Engineer: What stands out where this binder lands on FlgN, a flagellar export chaperone from Actinomycetota?

Analyst: An arginine in one of the target's helices. It offers a positive charge and a long greasy stretch of side chain, so acids and hydrophobic residues can both use it. Everything we discuss, poses and binding alike, is a computational estimate drawn from predicted interfaces, and none of it has been measured.

Engineer: Here are the two chains. Which arginine is it, and what meets it?
Target: MSLTDLASVLWRSRELLEMLLFKLEEEQLLLAANRSRWLSHATREVEVVLDQIRQTEVIRAAYAQDVAAELGLPVEASLGELADAAPDPWSDLLHQHRKAFLLLTSEIRALADVNRDLLTAGQRAARETMLVFAETVETYGPQGQTVTGGVRRPTLVDEAI
Starting binder: SSEEIIRLFEEKVREFEEALEEFEEAKEAADEAAAEGDGGGSTSKIAESLIKLLENLIELIKEYIAIIPLVTIFKRRRRREERRR

Backbone model:
Amino acid sequence: MSLTDLASVLWRSRELLEMLLFKLEEEQLLLAANRSRWLSHATREVEVVLDQIRQTEVIRAAYAQDVAAELGLPVEASLGELADAAPDPWSDLLHQHRKAFLLLTSEIRALADVNRDLLTAGQRAARETMLVFAETVETYGPQGQTVTGGVRRPTLVDEAI
Amino acid sequence: SSEEIIRLFEEKVREFEEALEEFEEAKEAADEAAAEGDGGGSTSKIAESLIKLLENLIELIKEYIAIIPLVTIFKRRRRREERRR
Repeated sequence: MSLTDLASVLWRSRELLEMLLFKLEEEQLLLAANRSRWLSHATREVEVVLDQIRQTEVIRAAYAQDVAAELGLPVEASLGELADAAPDPWSDLLHQHRKAFLLLTSEIRALADVNRDLLTAGQRAARETMLVFAETVETYGPQGQTVTGGVRRPTLVDEAI
Repeated sequence: SSEEIIRLFEEKVREFEEALEEFEEAKEAADEAAAEGDGGGSTSKIAESLIKLLENLIELIKEYIAIIPLVTIFKRRRRREERRR
């Protein structure tokens, strides 16, 4: 039954979005605590969940089209239009899934934005640290005759390793 | 190079911001459809734009991770030089 298949994949999508929210909160906590040891691992876990969401969206779209055809709706009918046309209890169930989807995606977007802010602040701090090192070398050069030729700060930052 | 890594980070920030704008547009379209009914296309566009947003976030985190060891290396080199004096 196409409505059963659609409901199952909407439940799966909801589970994945909740997992993604959790994994992004882990990223946020690691960034906020300046704990970089596990950051690469946490990022890999987000990638896995995101890939599963991508796959689930393909399947959801196919089932939504099947339901639209069964309900006599255009192939591009929205989830809300499917829910309005579906008989009870499917109508209420689909509306609940749509509501949860909109809420979860808004929460995920907000957390992604928080993580972007933390990353930007961290990068700015790192850049300032590297710039201070470059300026300290140039400023203190005359004191010990260790001036390295006035190389601009970007070159000293490129000394990596 | 450290300058190249920093430049790449800043480019990924711009890409993230573009993806965020796309998500906000899809979200606004969904909110308007909700006021008059629903837009299933808008739900699909929200999912698509969210995936793109998170792909850009992942890339940004990876660029940030590349910056971390550079800071550590510079700090160790500075301490070593200070001890020699």

Analyst: It is the target's R109. The binder is two helices joined by a loop. From helix 1, E24 forms a salt bridge with R109 while L20 and F23 rest against it; L53 joins them from helix 2. Elsewhere, binder I6, V71 and F74 meet the target's M130, and I61 and Y64 cover L39 and L119. This design is the first running best.

Engineer: The first step is E24N/I61S/Y64L. Is predicted binding up, down, or flat?

Analyst: Down, so the starting design remains the running best. N24 loses the salt bridge and hardly reaches the target's R109. S61 gives up L39, keeps T43 and L119, and gains an H-bond to E27. L64 keeps L119 and G122 but loses L31, L39 and Q123. Losing a charge pair and greasy cover probably hurts, though the three shares can't be separated.

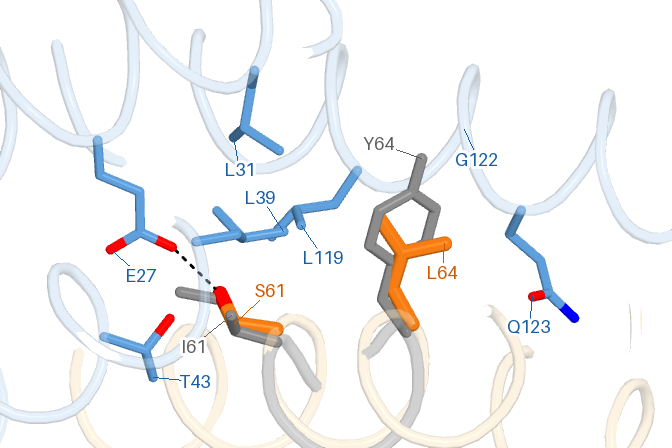
Close-up of Y64L and I61S, old side chains in gray and new ones in orange, with target residues E27, L31, L39, T43, L119, G122 and Q123 in blue. Here and below, any dashes link polar atoms that lie close in one sampled model; the text follows the consensus of the predictions, so the two can differ.

Engineer: Is the F16L/A47V/V71A variant predicted to be an improvement over the running best for binding FlgN?

Analyst: No, it's a large step backward, and it is dropped. In the running best, F16 on helix 1 covers the target's A112 and R116. On helix 2, A47 meets E57 and F101, and V71 meets A126 and M130. The variant's predicted pose is too uncertain to read new contacts from, so they can't explain the loss or say which replacement matters.

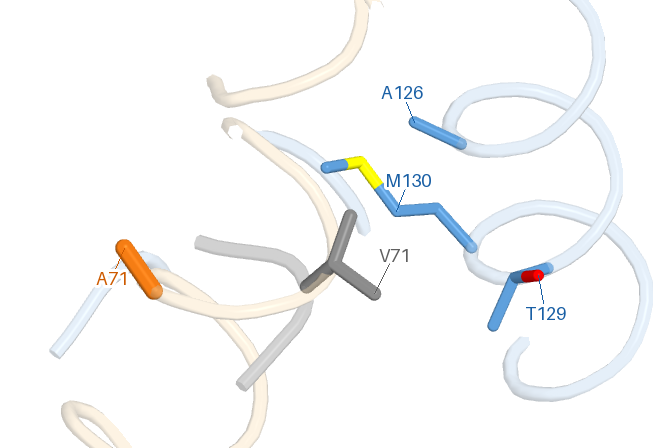
Close-up of V71A, with the variant laid onto the earlier design's pose, near target residues A126, T129 and M130.

Engineer: Does S2W/I61M/I65H bring about stronger predicted binding than that of the running best?

Analyst: No; it matches the running best, which stays. W2, near the start of helix 1, reaches the target's M130 and L131, where S2 had no steady contact. M61 keeps T43 but swaps L39 and L119 for E27. H65 keeps L39 and S40, and adds T43 with an H-bond. The gains and losses may simply cancel.

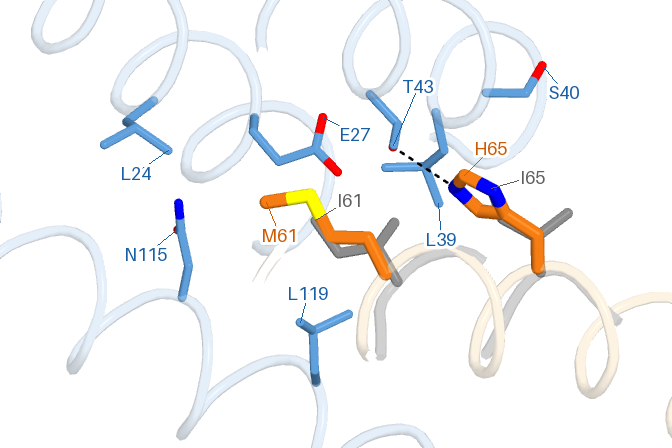
Close-up of I61M and I65H, with target residues L24, E27, L39, S40, T43, N115 and L119.

Engineer: Next is S2D/F23Y/E63Q. Up, down, or flat?

Analyst: Flat, by prediction, and not carried forward. Y23 still rests against the target's R109, and its contact with T105 becomes an H-bond to that residue's backbone. D2 and Q63 have no steady target contact, just like the residues they replace. Tyrosine remains aromatic, which may be why so little changes.

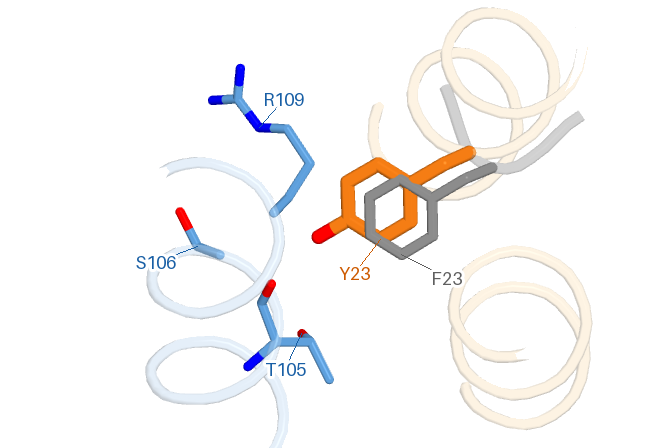
Close-up of F23Y, with target residues T105, S106 and R109.

Engineer: Is the E3Q/I6F/E55Q variant an improvement over the running best?

Analyst: No, it's predicted to be on par, and the running best stands. F6 keeps the target's R127 and M130 and adds Q123 and A126. On helix 2, Q55 loses E55's salt bridge with R54 and only grazes it and L50. Q3 loses a faint contact with V157. The extra aromatic surface at 6 may offset the lost charge pair.

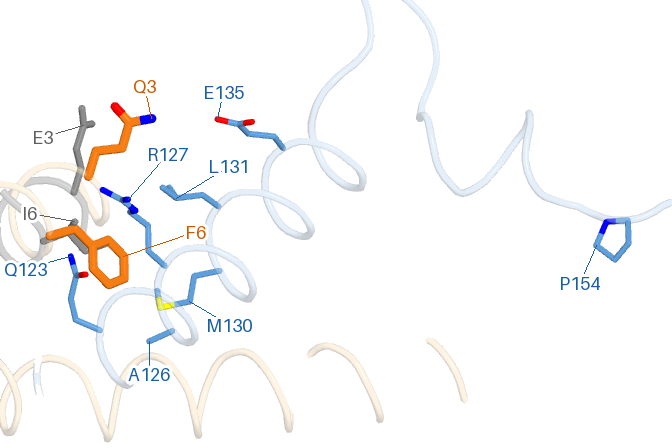
Close-up of I6F and E3Q, with target residues Q123, A126, R127, M130, L131, E135 and P154.

Engineer: Does L8E/E10F/Y64L bring about stronger binding than that of the running best?

Analyst: Yes, stronger binding is predicted, and all three replacements carry forward in a new running best. F10 trades E10's salt bridge with the target's R127 for contact with M130 and L131. L64 keeps L119, G122 and Q123 but leaves L31 and L39. E8, like L8, has no steady contact. The binder also shifts, taking F9 from L119 and T120 to A126, R127 and M130. Greasy F10 meeting greasy residues is a plausible reason, but nothing isolates it.

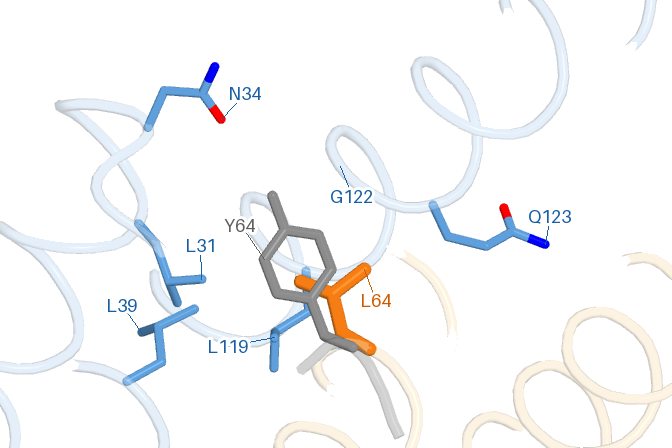
Close-up of Y64L, with target residues L31, N34, L39, L119, G122 and Q123.

Engineer: On that design, G37E/L53W/L70Y: up, down, or flat?

Analyst: Flat, as modelled, so nothing is kept. W53 holds the target's R109 and A112 and adds D113, while F23 loses A112. E37 in the loop has no steady contact, as with G37, and Y70 grazes M130 much as L70 did. The larger ring at 53 seems to find little extra surface.

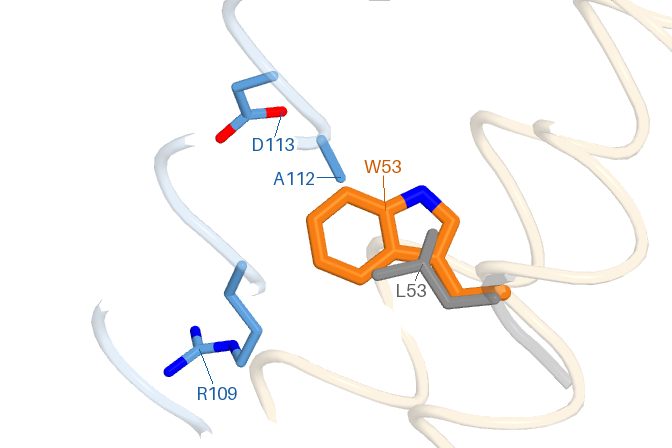
Close-up of L53W, with target residues R109, A112 and D113.

Engineer: Is the T43F/I46L/F74Y variant an improvement over the running best?

Analyst: No, it's on par in the predictions, and it is set aside. At the start of helix 2, F43 keeps the target's L79 and F101 and adds R60. L46 loses F101 and only grazes L102 and T105. Y74 keeps M130 and F133 but not V137. Added contact at 43 may balance what thins out elsewhere.

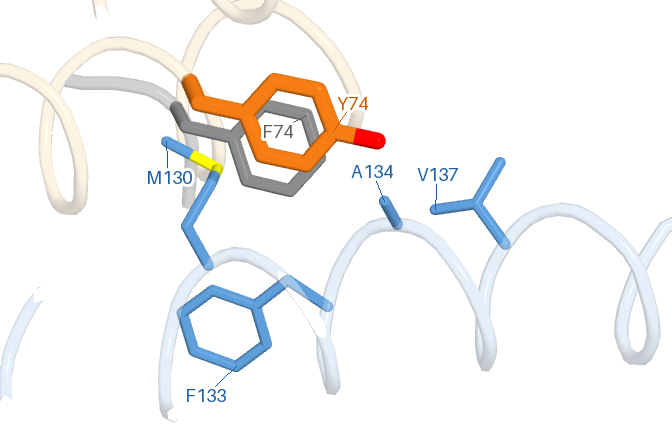
Close-up of F74Y, with target residues M130, F133, A134 and V137.

Engineer: Does F9H/I68V/F74I bring about stronger binding?

Analyst: No; predicted binding matches the running best, which stays. H9 keeps the target's A126 and M130 but loses R127. V68 still meets S36, and I74 keeps M130 and F133 without V137. S2 and I6 now reach F133, and D38's backbone H-bonds to S78, which may make up the difference.

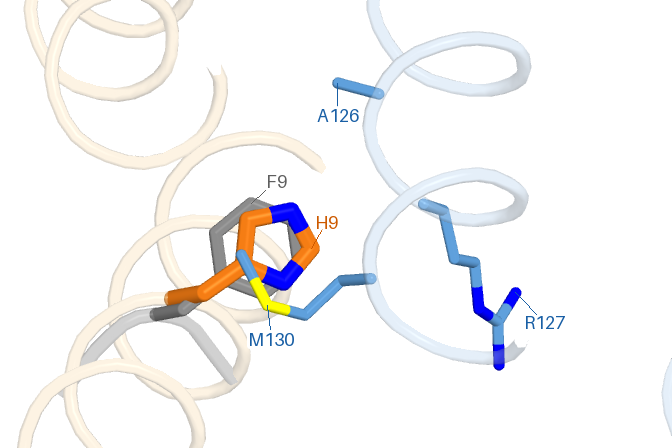
Close-up of F9H, with target residues A126, R127 and M130.

Engineer: L50A/L53W/V71S next. Up, down, or flat?

Analyst: Down, by prediction, and rejected. A50 loses the target's T105 and I108, and S71 loses M130. W53 keeps R109 and A112. Since L53W was also part of a step that came out level, the loss more likely lies with the two smaller side chains, which give up greasy contact. Their shares remain unknown.

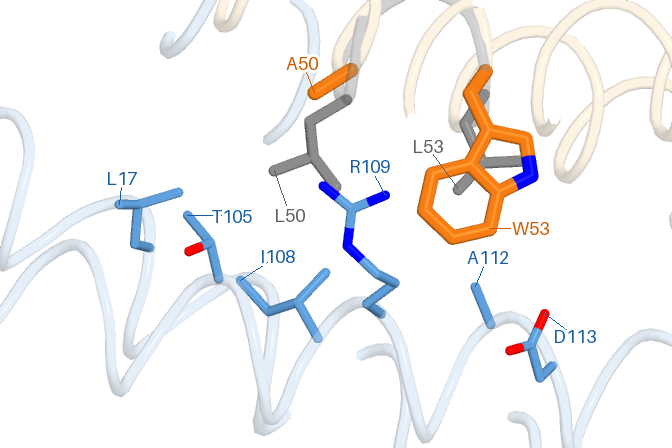
Close-up of L53W and L50A, with target residues L17, T105, I108, R109, A112 and D113.

Engineer: Is the I6L/I65T/K75Q variant an improvement over the running best?

Analyst: Yes, a predicted improvement, and all three carry forward in a new running best. L6 rests against the target's M130, where I6 met A134. T65 only grazes L39 and S40, which I65 covered. Q75 still meets F133. Around the loop, D38 gains an H-bond to S78, T43 one to L79's backbone, and G41 a backbone-to-backbone one with E76. That polar network may help, but the contacts don't show which replacement brings it.

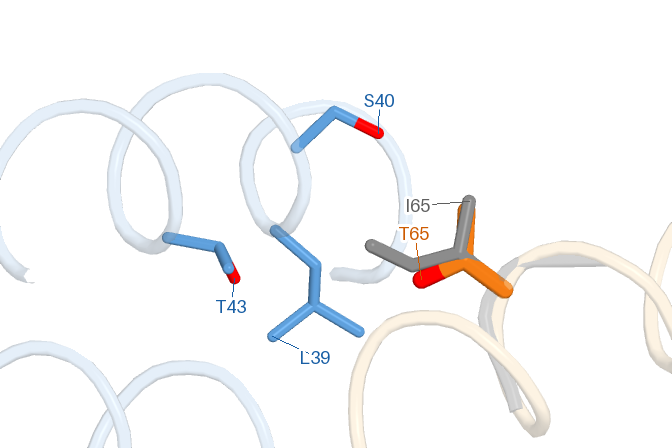
Close-up of I65T, with target residues L39, S40 and T43.

Engineer: Does F9L/F10D/F74W bring about stronger binding than that of the running best?

Analyst: No, binding is predicted to weaken, and the running best stays. L9 keeps the target's M130 but loses A126 and R127. D10 merely grazes M130, losing R127 and L131. W74 keeps M130, F133 and A134. Putting a charge where a greasy ring met M130 and L131 is a likely cost, though F9L may share the blame.

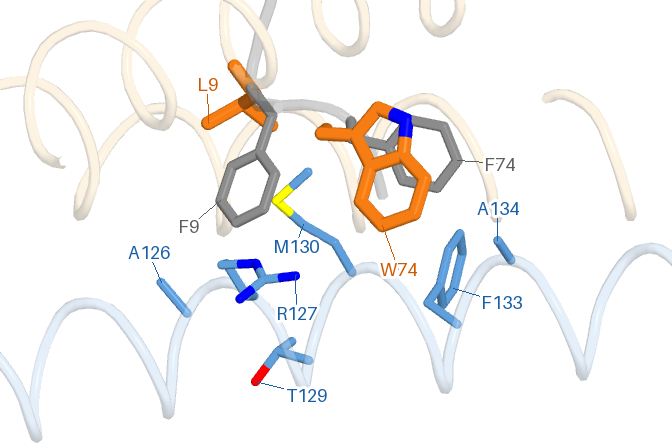
Close-up of F74W and F9L, with target residues A126, R127, T129, M130, F133 and A134.

Engineer: G39N/S44G/F74Y: up, down, or flat?

Analyst: Flat, as predicted, and not adopted. G44 loses S44's H-bond to the target's R60, and N39 loses a faint contact with S78 and E81. Y74 keeps all of F74's partners. D38 drops its H-bond to S78 and its salt bridge with R98, but new backbone H-bonds run from G37 to R98 and from G40 to S78, perhaps compensating.

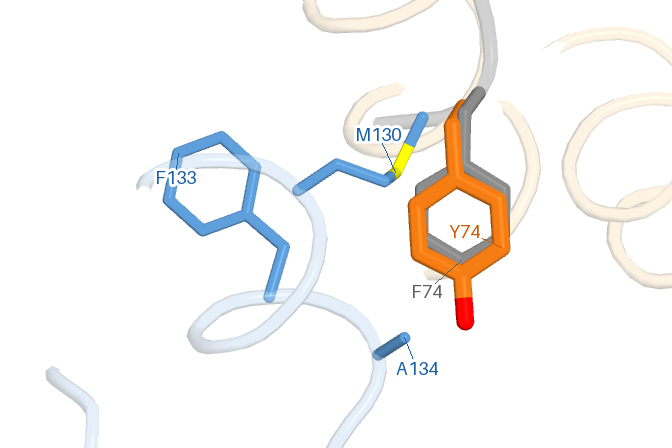
Close-up of F74Y, with target residues M130, F133 and A134.

Engineer: Is the G39R/L53D/L57W variant an improvement?

Analyst: No, it's a large step backward in the predictions, and it is discarded. D53 loses the target's R109 and A112 and finds no steady partner. W57 keeps N115 but exchanges A112 for L24, E27 and L119. R39 makes no steady contact, and D38 loses S78 and R98. Replacing a greasy side chain with a charged one at 53 probably hurts, but the step doesn't isolate it.

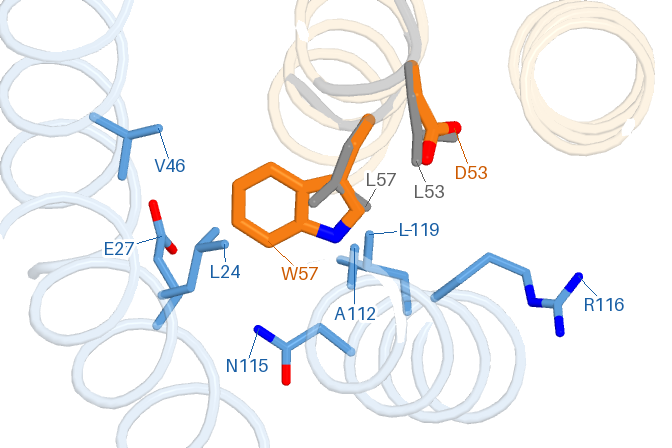
Close-up of L57W and L53D, with target residues L24, E27, V46, A112, N115, R116 and L119.

Engineer: Does L6P/F10R/F16V bring about stronger binding than that of the running best?

Analyst: No, predicted binding weakens, and the running best stands. P6 leaves the target's M130 for F133. R10 keeps M130 but loses R127 and L131. V16 keeps Q123 but loses L119 and T120. Bringing a positive charge near positive R127 may hurt, though the other two replacements could contribute as much.

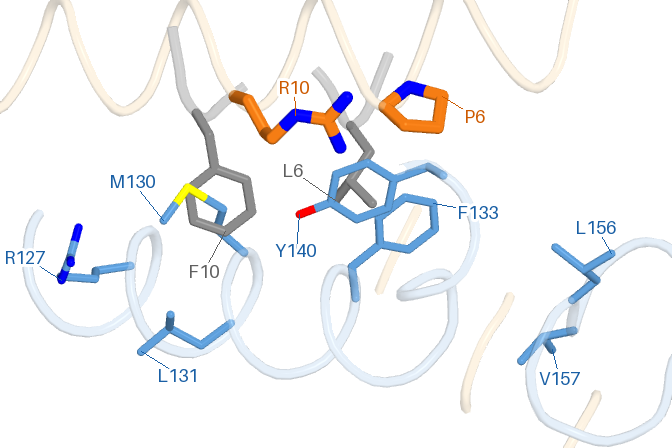
Close-up of F10R and L6P, with target residues R127, M130, L131, F133, Y140, L156 and V157.

Engineer: So which design comes out on top?

Analyst: The one that took on I6L/I65T/K75Q, on top of L8E/E10F/Y64L. It is predicted to bind better than the start.
Final binder: SSEEILREFFEKVREFEEALEEFEEAKEAADEAAAEGDGGGSTSKIAESLIKLLENLIELIKELTAIIPLVTIFQRRRRREERRR

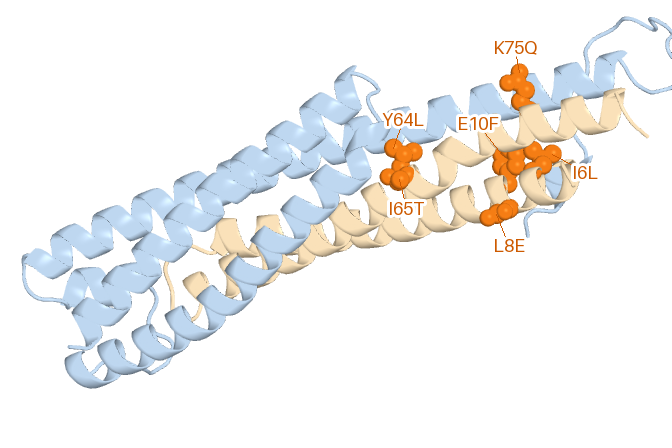
The whole final complex, target in pale blue and binder in pale orange, with side chains that differ from the start as orange spheres.

Engineer: What does this target want from a binder, then?

Analyst: The predictions favor a greasy face on both helices. Near the target's M130, that means phenylalanine at 10 and a hydrophobic residue at 6; aspartate or arginine at 10 appears only in losing steps. Position 9 tolerates histidine in a level step, while 74 accepts tyrosine or isoleucine. Keep F16, L50 and V71 at full size, since every step that trims them loses, always in company. At 53, leucine or tryptophan suits R109 and A112; aspartate is best avoided.

Charge belongs beside the arginines. In the final model, E24 pairs with the target's R116, D31 with R109 and D38 with R98. E24 is worth keeping, with some doubt, but E55's pair with R54 looks dispensable. Position 64 works as leucine, and 65 accepts histidine or threonine, so neither needs a large greasy group. Since replacements were always grouped, these remain leanings to test one at a time.